The target was an mRNA-degrading endonuclease from Pseudonocardia, the toxin of a MazEF toxin-antitoxin module. The sequence used may cover only one domain of it.

Target sequence: MSEIRRGDIRRYEPVLARPGQSLYRVVVSPDAFNQSASPIVLGLHVVDHDPGGLLAVQTGSGGWALIPSIEGVHKRRLGEIVGRLTAEEREAVDRALKAVLDLD

The binder was an antibody Fv, with its heavy and light chains each numbered sequentially rather than by an antibody scheme.

Starting design: VH: QVQLVQSGAEVKKPGASVKVSCRASGYTFTDYIIHWVRQAPGQGLEWMGWSNPDSGKTNYTQKFQGRVTLTTDTSINTAYMELSRLRPDDTAVYYCARIPRFEFLLPLLDPWGQGTLVTVSS VL: QSVLTQPPSASGSPGQSVTISCTGTSNYDLGLYVVSWYQHHPGKAPKLMIYENRRRPSGVPDRFSGSKSGNTASLTVSGLQAEDEADYYCNSRASGNRVVFGGGTKLTVL

The two are predicted to dock like this:
Amino acid sequence: MSEIRRGDIRRYEPVLARPGQSLYRVVVSPDAFNQSASPIVLGLHVVDHDPGGLLAVQTGSGGWALIPSIEGVHKRRLGEIVGRLTAEEREAVDRALKAVLDLD
Amino acid sequence: QVQLVQSGAEVKKPGASVKVSCRASGYTFTDYIIHWVRQAPGQGLEWMGWSNPDSGKTNYTQKFQGRVTLTTDTSINTAYMELSRLRPDDTAVYYCARIPRFEFLLPLLDPWGQGTLVTVSS
Amino acid sequence: QSVLTQPPSASGSPGQSVTISCTGTSNYDLGLYVVSWYQHHPGKAPKLMIYENRRRPSGVPDRFSGSKSGNTASLTVSGLQAEDEADYYCNSRASGNRVVFGGGTKLTVL
């Protein structure tokens, strides 16, 4: 499996499969963290529909990154890379995360 | 047994339109996106577009925008591809195929319909 | 003009192995996408042989295998049989929710 990098959109293998569950995550943690001994990265769900409002970023690879869905994702649950955020999309995600988390 | 069964062969004159149907059975129709692909004689597979029966949304390649209309009728589990202003180089076998809606980032076309030959000649 | 390049033909004798390549062009990084492979016998519907780079659907014999390294995906057919003579297409995604196919490879069994 290729090295996990910030901005990767990867297949997600859930522990418990549920209908309608997102099967994709975009990695938003920094690469120093992603490539550390930590078993976890930070990711956002990628879905096939626009949820409306300002809390999603559309990706050029397909789908929408859901900003409030930020979570710890176990590295062994991440599979093949299926896309990557562009630089512009990463900046949009960064701005949205700062806004949702009320960071300066 | 999952099946996509397409309408029969058509012979058309240039300038006409054709509407190909693709009837689905053996699965939940709205859980899958329907793709349309054609193959002209001596050529490879050419992707035309997709339609999502759940949302009603569509996507076409730029080559076919303005001439192709993709629709679905969920009451009879059927997808349609209509191509207008036909030219002789639209002569091809037209296929429908499906991808799981929840696997939307995977190129996972399975199964395919049997194909519909559309011949455009004067 | 596909963003995926395949050799136009390949051949092998019964029992041998043949590998068909699928390479992204200069403006397309296949390393960022997954690949599927389809077998197409003339007059029949295409059949999915490999998905997600290396997985086989139920009913596809294990002599068909797939891999991807960097910008190149490969389909390997081992133990060639006469019925393996067909056209083979790689398939992936592109930006804007689009789907792309390679140009196809005609496999001849000698």

The site combined strands and loops. The target's strands presented hydrophobic residues such as Y24, V46, V47 and V82, along with G62 and G63, while the charged residues included R11, E13, D48 and E80. Heavy CDR-H3 lay against the hydrophobic patch, and the light chain's loops reached the charges at R11, E13 and E80 and the backbone at G60 and G83.

Every structure and binding outcome here was computed, and none was measured. Each mutant was compared with the parent sequence, meaning the best design up to that point. Binder residues are labelled heavy or light.

## Mutant 1: heavy 103 and light 97

The first mutant was heavy E103->W / light N97->E. Heavy E103 had formed a salt bridge with target R11, packed against L23 and made a backbone hydrogen bond to Y24. Light N97 had only grazed the target's G60 to G63 stretch.

In predicted binding, this was a large step backward. No reliable pose emerged, so the loss could not be assigned to either mutation.

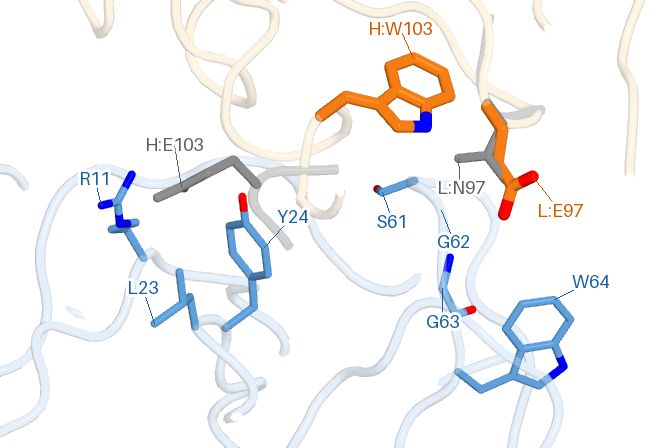
Heavy E103->W / light N97->E is overlaid on the parent's pose near target R11, L23, Y24 and S61 to W64, with old side chains gray, new ones orange and target residues blue. In every panel, a dashed line is a polar contact in that particular model; only those that persist from model to model count as bonds in the text.

## Mutant 2: heavy 103 and light 55

Heavy E103->W / light R55->K altered two salt-bridging residues: heavy E103 had paired with target R11, and light R55 with target E13.

These mutations weakened predicted binding, and the model could not place the binder with confidence. Disturbing two ion pairs at once may have been costly, but no contacts were available to check that.

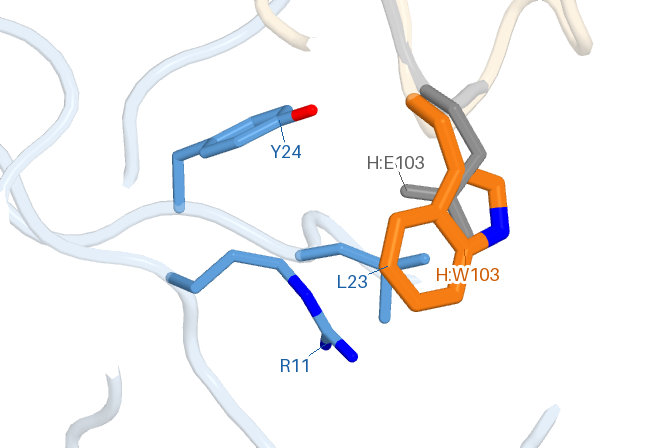
Heavy E103->W is shown with target R11, L23 and Y24.

## Mutant 3: heavy 102

Heavy F102->A removed an aromatic ring that had packed against target G20.

Judged against the parent sequence, the mutant's predicted hold was firmer, and it became the new parent. The alanine only brushed target L23 and Y24. Elsewhere, light N53 gained a hydrogen bond to target E80, and heavy E103 stopped packing against L23. The ring had perhaps been more obstacle than anchor, and removing it may have let the Fv settle differently.

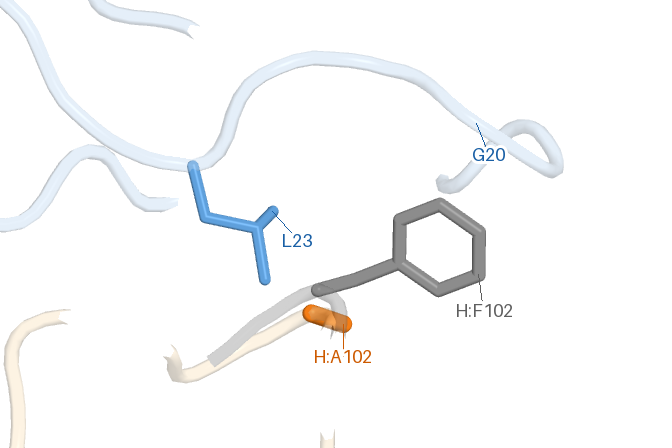
Heavy F102->A is shown with target G20 and L23.

## Mutant 4: heavy 104 and 106

Next came heavy F104->M / heavy L106->F. Heavy F104 had nestled against target Y24, V46, V47, D48 and G63, whereas heavy L106 had made only slight contact with Y24 and V82.

The change badly hurt predicted binding and left no trustworthy pose. Flexible methionine may have filled the patch less well than a flat ring, or the larger residue at heavy 106 may have crowded the loop.

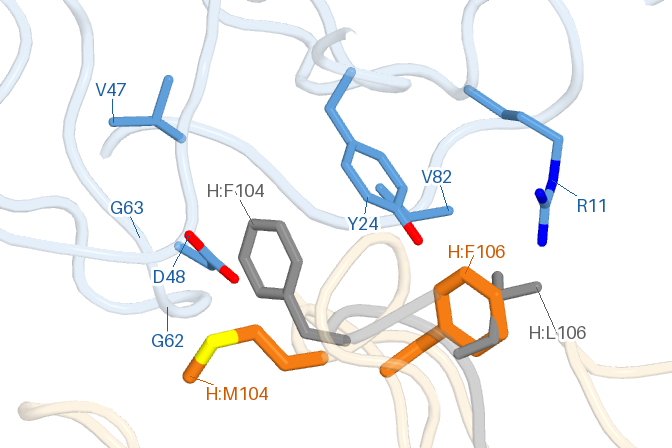
Heavy F104->M / heavy L106->F is shown with target R11, Y24, V47, D48, G62, G63 and V82.

## Mutant 5: light 97

Light N97->E was now tried alone. In this parent, the asparagine had rested on target G62.

For predicted binding it was an improvement, and the mutation was carried forward. The glutamate rested on the same glycine and formed no new salt bridge, so the contacts did not explain the gain. A mutation from the first mutant had thus helped when tested singly in a different background.

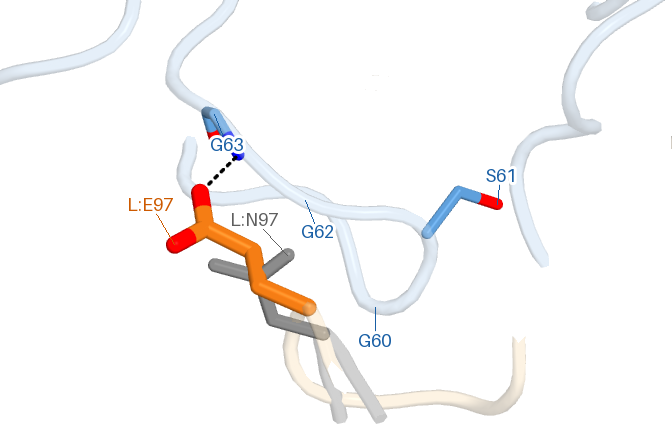
Light N97->E is shown with target G60, S61, G62 and G63.

## Mutant 6: light 55

Light R55->K kept the positive charge of the residue that had paired with target E13.

The mutation left predicted binding about as it was, and the parent sequence stayed. The lysine lost the salt bridge and sat near target R11, a like charge. That this cost so little suggested that the E13 pairing was a minor contributor.

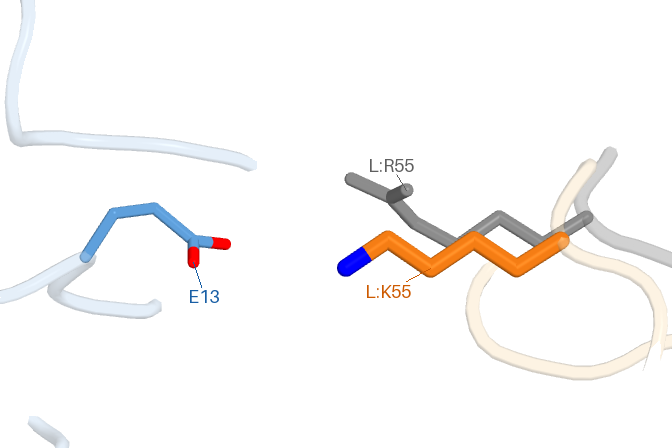
Light R55->K is shown with target E13.

## Mutant 7: heavy 102 and 103

Heavy A102->F / heavy E103->V restored the original ring and replaced its acidic neighbour. The alanine had grazed target L23 and Y24, and the glutamate had held a salt bridge to R11 and a hydrogen bond to Y24.

The modelled hold was far looser than the parent's, with no dependable pose. Phenylalanine had already proved less favorable than alanine here. Valine may have added to the cost, since it could neither pair with target R11 nor offer it a broad surface.

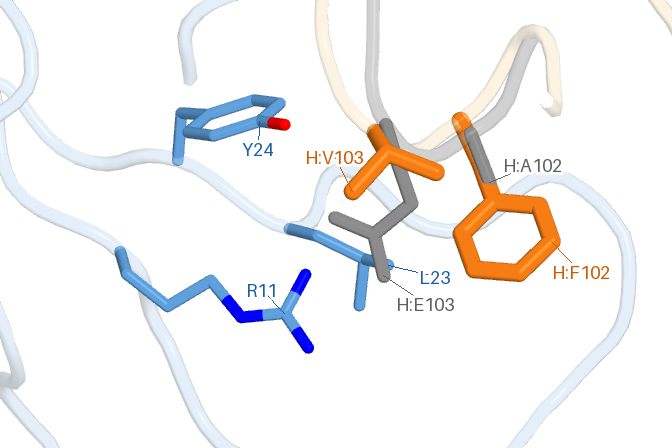
Heavy A102->F / heavy E103->V is overlaid on the parent's pose with target R11, L23 and Y24.

## Mutant 8: heavy 105 and light 33

In heavy L105->I / light Y33->L, the heavy-chain leucine had packed against target Y24, G62 and V82 and made a backbone hydrogen bond to Y24. Light Y33 had lightly touched target S61 and I81 to G83.

The pair severely hurt predicted binding, and no convincing pose was found. Isoleucine branches closer to the backbone than leucine and might have distorted the loop, but losing the tyrosine could equally have been responsible.

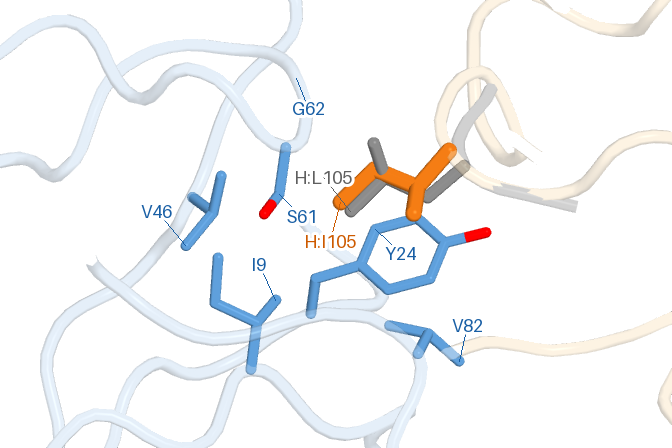
Heavy L105->I is shown with target I9, Y24, V46, S61, G62 and V82.

## Mutant 9: heavy 102 and 104

Heavy A102->Y / heavy F104->H changed the alanine beside target L23 and Y24, together with the ring lying on Y24, V46 to D48 and G63.

Predicted binding took a large step backward, and the pose was uncertain. Returning bulk to heavy 102 and putting a polar ring on a mostly hydrophobic patch were both plausible causes.

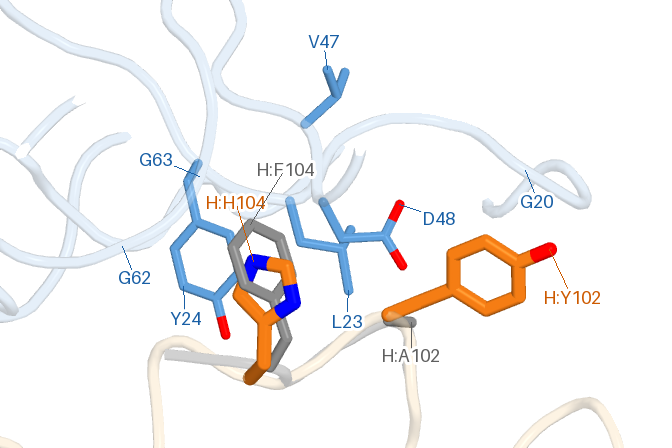
Heavy A102->Y / heavy F104->H is overlaid on the parent's pose with target G20, L23, Y24, V47, D48, G62 and G63.

## Mutant 10: light 33

Light Y33->F removed just the hydroxyl from a residue that had skimmed target S61, I81, V82 and G83.

It greatly weakened predicted binding. The phenylalanine kept no steady target contact, and both light V34 and light N53 lost their contacts with target E80. Light R55 came near target R11, while heavy E103 regained packing on L23. The light chain seemed to have shifted, though the tyrosine's faint contacts did not explain why.

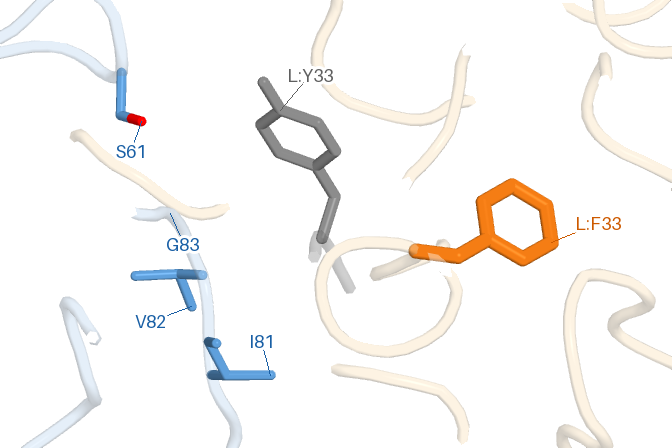
Light Y33->F is shown with target S61, I81, V82 and G83.

## Mutant 11: light 33 and 95

Light Y33->R / light S95->H replaced the same tyrosine along with a serine that had just reached target G60.

The predicted hold was neither firmer nor looser, so the parent sequence was retained. The arginine grazed target I81 and V82, and the histidine packed against G60. Tyrosine was therefore not indispensable. Light 33 may prefer a side chain with a polar tip, although the histidine could have masked a loss.

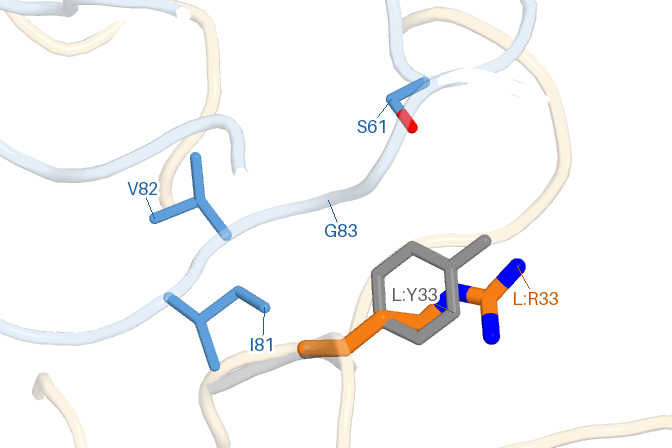
Light Y33->R is shown with target S61, I81, V82 and G83.

## Mutant 12: light 54

Light R54->W replaced an arginine that had formed a salt bridge with target E80.

The change was neutral for predicted binding and was not kept. Tryptophan, whose ring NH is a donor, hydrogen-bonded to the same glutamate. A neutral donor apparently served about as well as a positive charge.

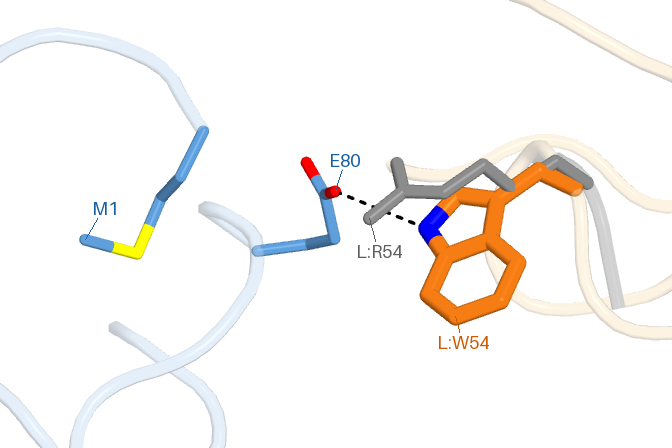
Light R54->W is shown with target M1 and E80.

## Mutant 13: heavy 105

Heavy L105->Y enlarged the residue that had sat against target Y24, G62 and V82, with a backbone hydrogen bond to Y24.

This was a step backward in predicted binding. The tyrosine packed against target I9, Y24, V46, S61 and V82 and hydrogen-bonded to T59. However, the backbone bond to Y24 disappeared, and light E52 came close to the like-charged target E13. The ring probably displaced the loop, costing more than its wider contacts returned.

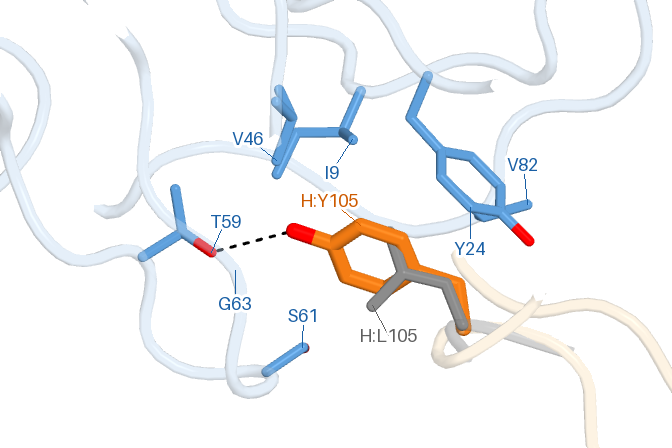
Heavy L105->Y is shown with target I9, Y24, V46, T59, S61, G63 and V82.

## Mutant 14: heavy 103 and 106

Heavy E103->W / heavy L106->V replaced the glutamate bonded to target R11 and Y24, and shortened a leucine that had grazed R11, Y24 and V82.

The mutations strengthened predicted binding, and both entered the parent sequence. The tryptophan packed against target R11 and L23, and the valine only brushed Y24 and V82. Heavy F104 gained a backbone hydrogen bond to target Y24, although light R55 moved near R11.

An indole can lie favorably against arginine, which may have compensated for the lost salt bridge. Yet the earlier mutants with this tryptophan had fared worse, both with heavy F102 and L106 still present. Smaller neighbours may have made room for it, but neither mutation was tested alone.

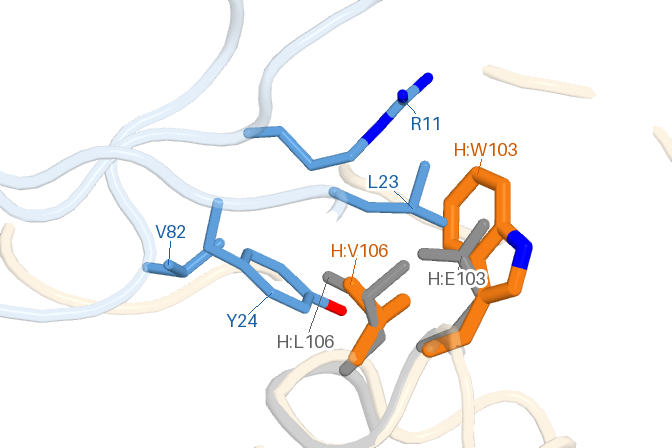
Heavy E103->W / heavy L106->V is shown with target R11, L23, Y24 and V82.

## Mutant 15: heavy 102

Heavy A102->L enlarged the alanine that had lain in light contact with target L23 and Y24.

Against the parent sequence, the computed hold was far looser, and no reliable pose remained. Together with the phenylalanine and tyrosine mutants, this suggested that the position had little room for bulk.

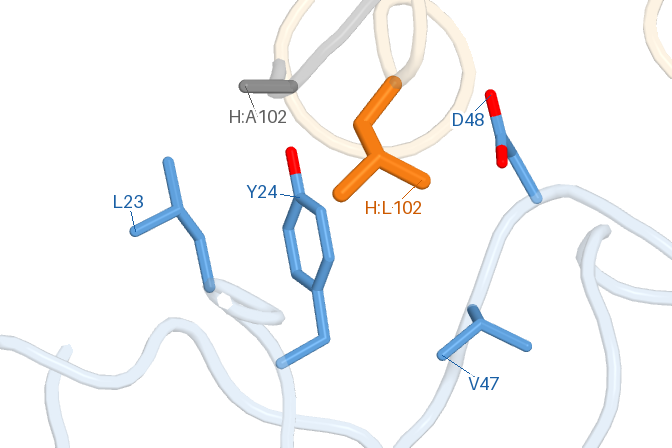
Heavy A102->L is overlaid on the parent's pose with target L23, Y24, V47 and D48.

## The resulting design

The best design carried heavy F102->A / heavy E103->W / heavy L106->V / light N97->E. Its predicted binding was far better than the starting design's, and its interface was modelled with confidence.

Final design: VH: QVQLVQSGAEVKKPGASVKVSCRASGYTFTDYIIHWVRQAPGQGLEWMGWSNPDSGKTNYTQKFQGRVTLTTDTSINTAYMELSRLRPDDTAVYYCARIPRAWFLVPLLDPWGQGTLVTVSS VL: QSVLTQPPSASGSPGQSVTISCTGTSNYDLGLYVVSWYQHHPGKAPKLMIYENRRRPSGVPDRFSGSKSGNTASLTVSGLQAEDEADYYCNSRASGERVVFGGGTKLTVL

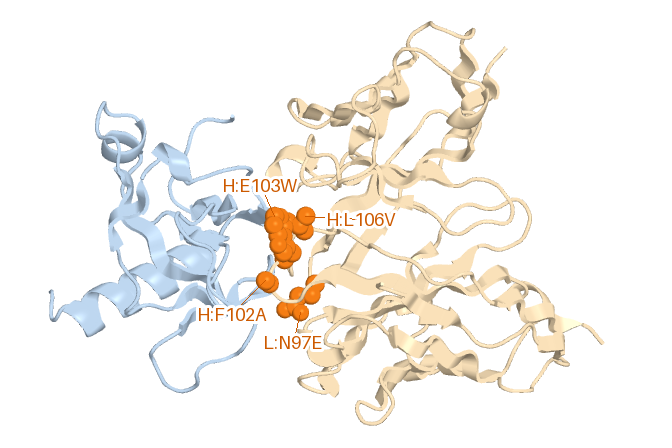
The whole final complex is shown with the target pale blue, the binder pale orange and the side chains that differ from the start as orange spheres.

The predictions favored a CDR-H3 that laid heavy F104 and L105 on the hydrophobic patch around target Y24, with backbone hydrogen bonds from both to that tyrosine. Every mutant that changed either residue fared worse, though heavy F104 was only changed in pairs. Heavy 102 did best as a small alanine, and tryptophan at heavy 103 suited target R11 and L23 when accompanied by that alanine and valine at heavy 106.

Around this core, heavy R101 paired with target D48, light E52 paired with R11, and light L32 and V34 lay along the E80 to R84 stretch, although none of these binder residues was varied. Glutamate was favored at light 97, either hydrogen-bond donor tried at light 54 satisfied target E80, and the salt bridge from light 55 appeared dispensable. The predictions argued against bulk at heavy 102, tyrosine at heavy 105 and phenylalanine at light 33, and against trading the backbone bonds to target Y24 for wider side-chain contact.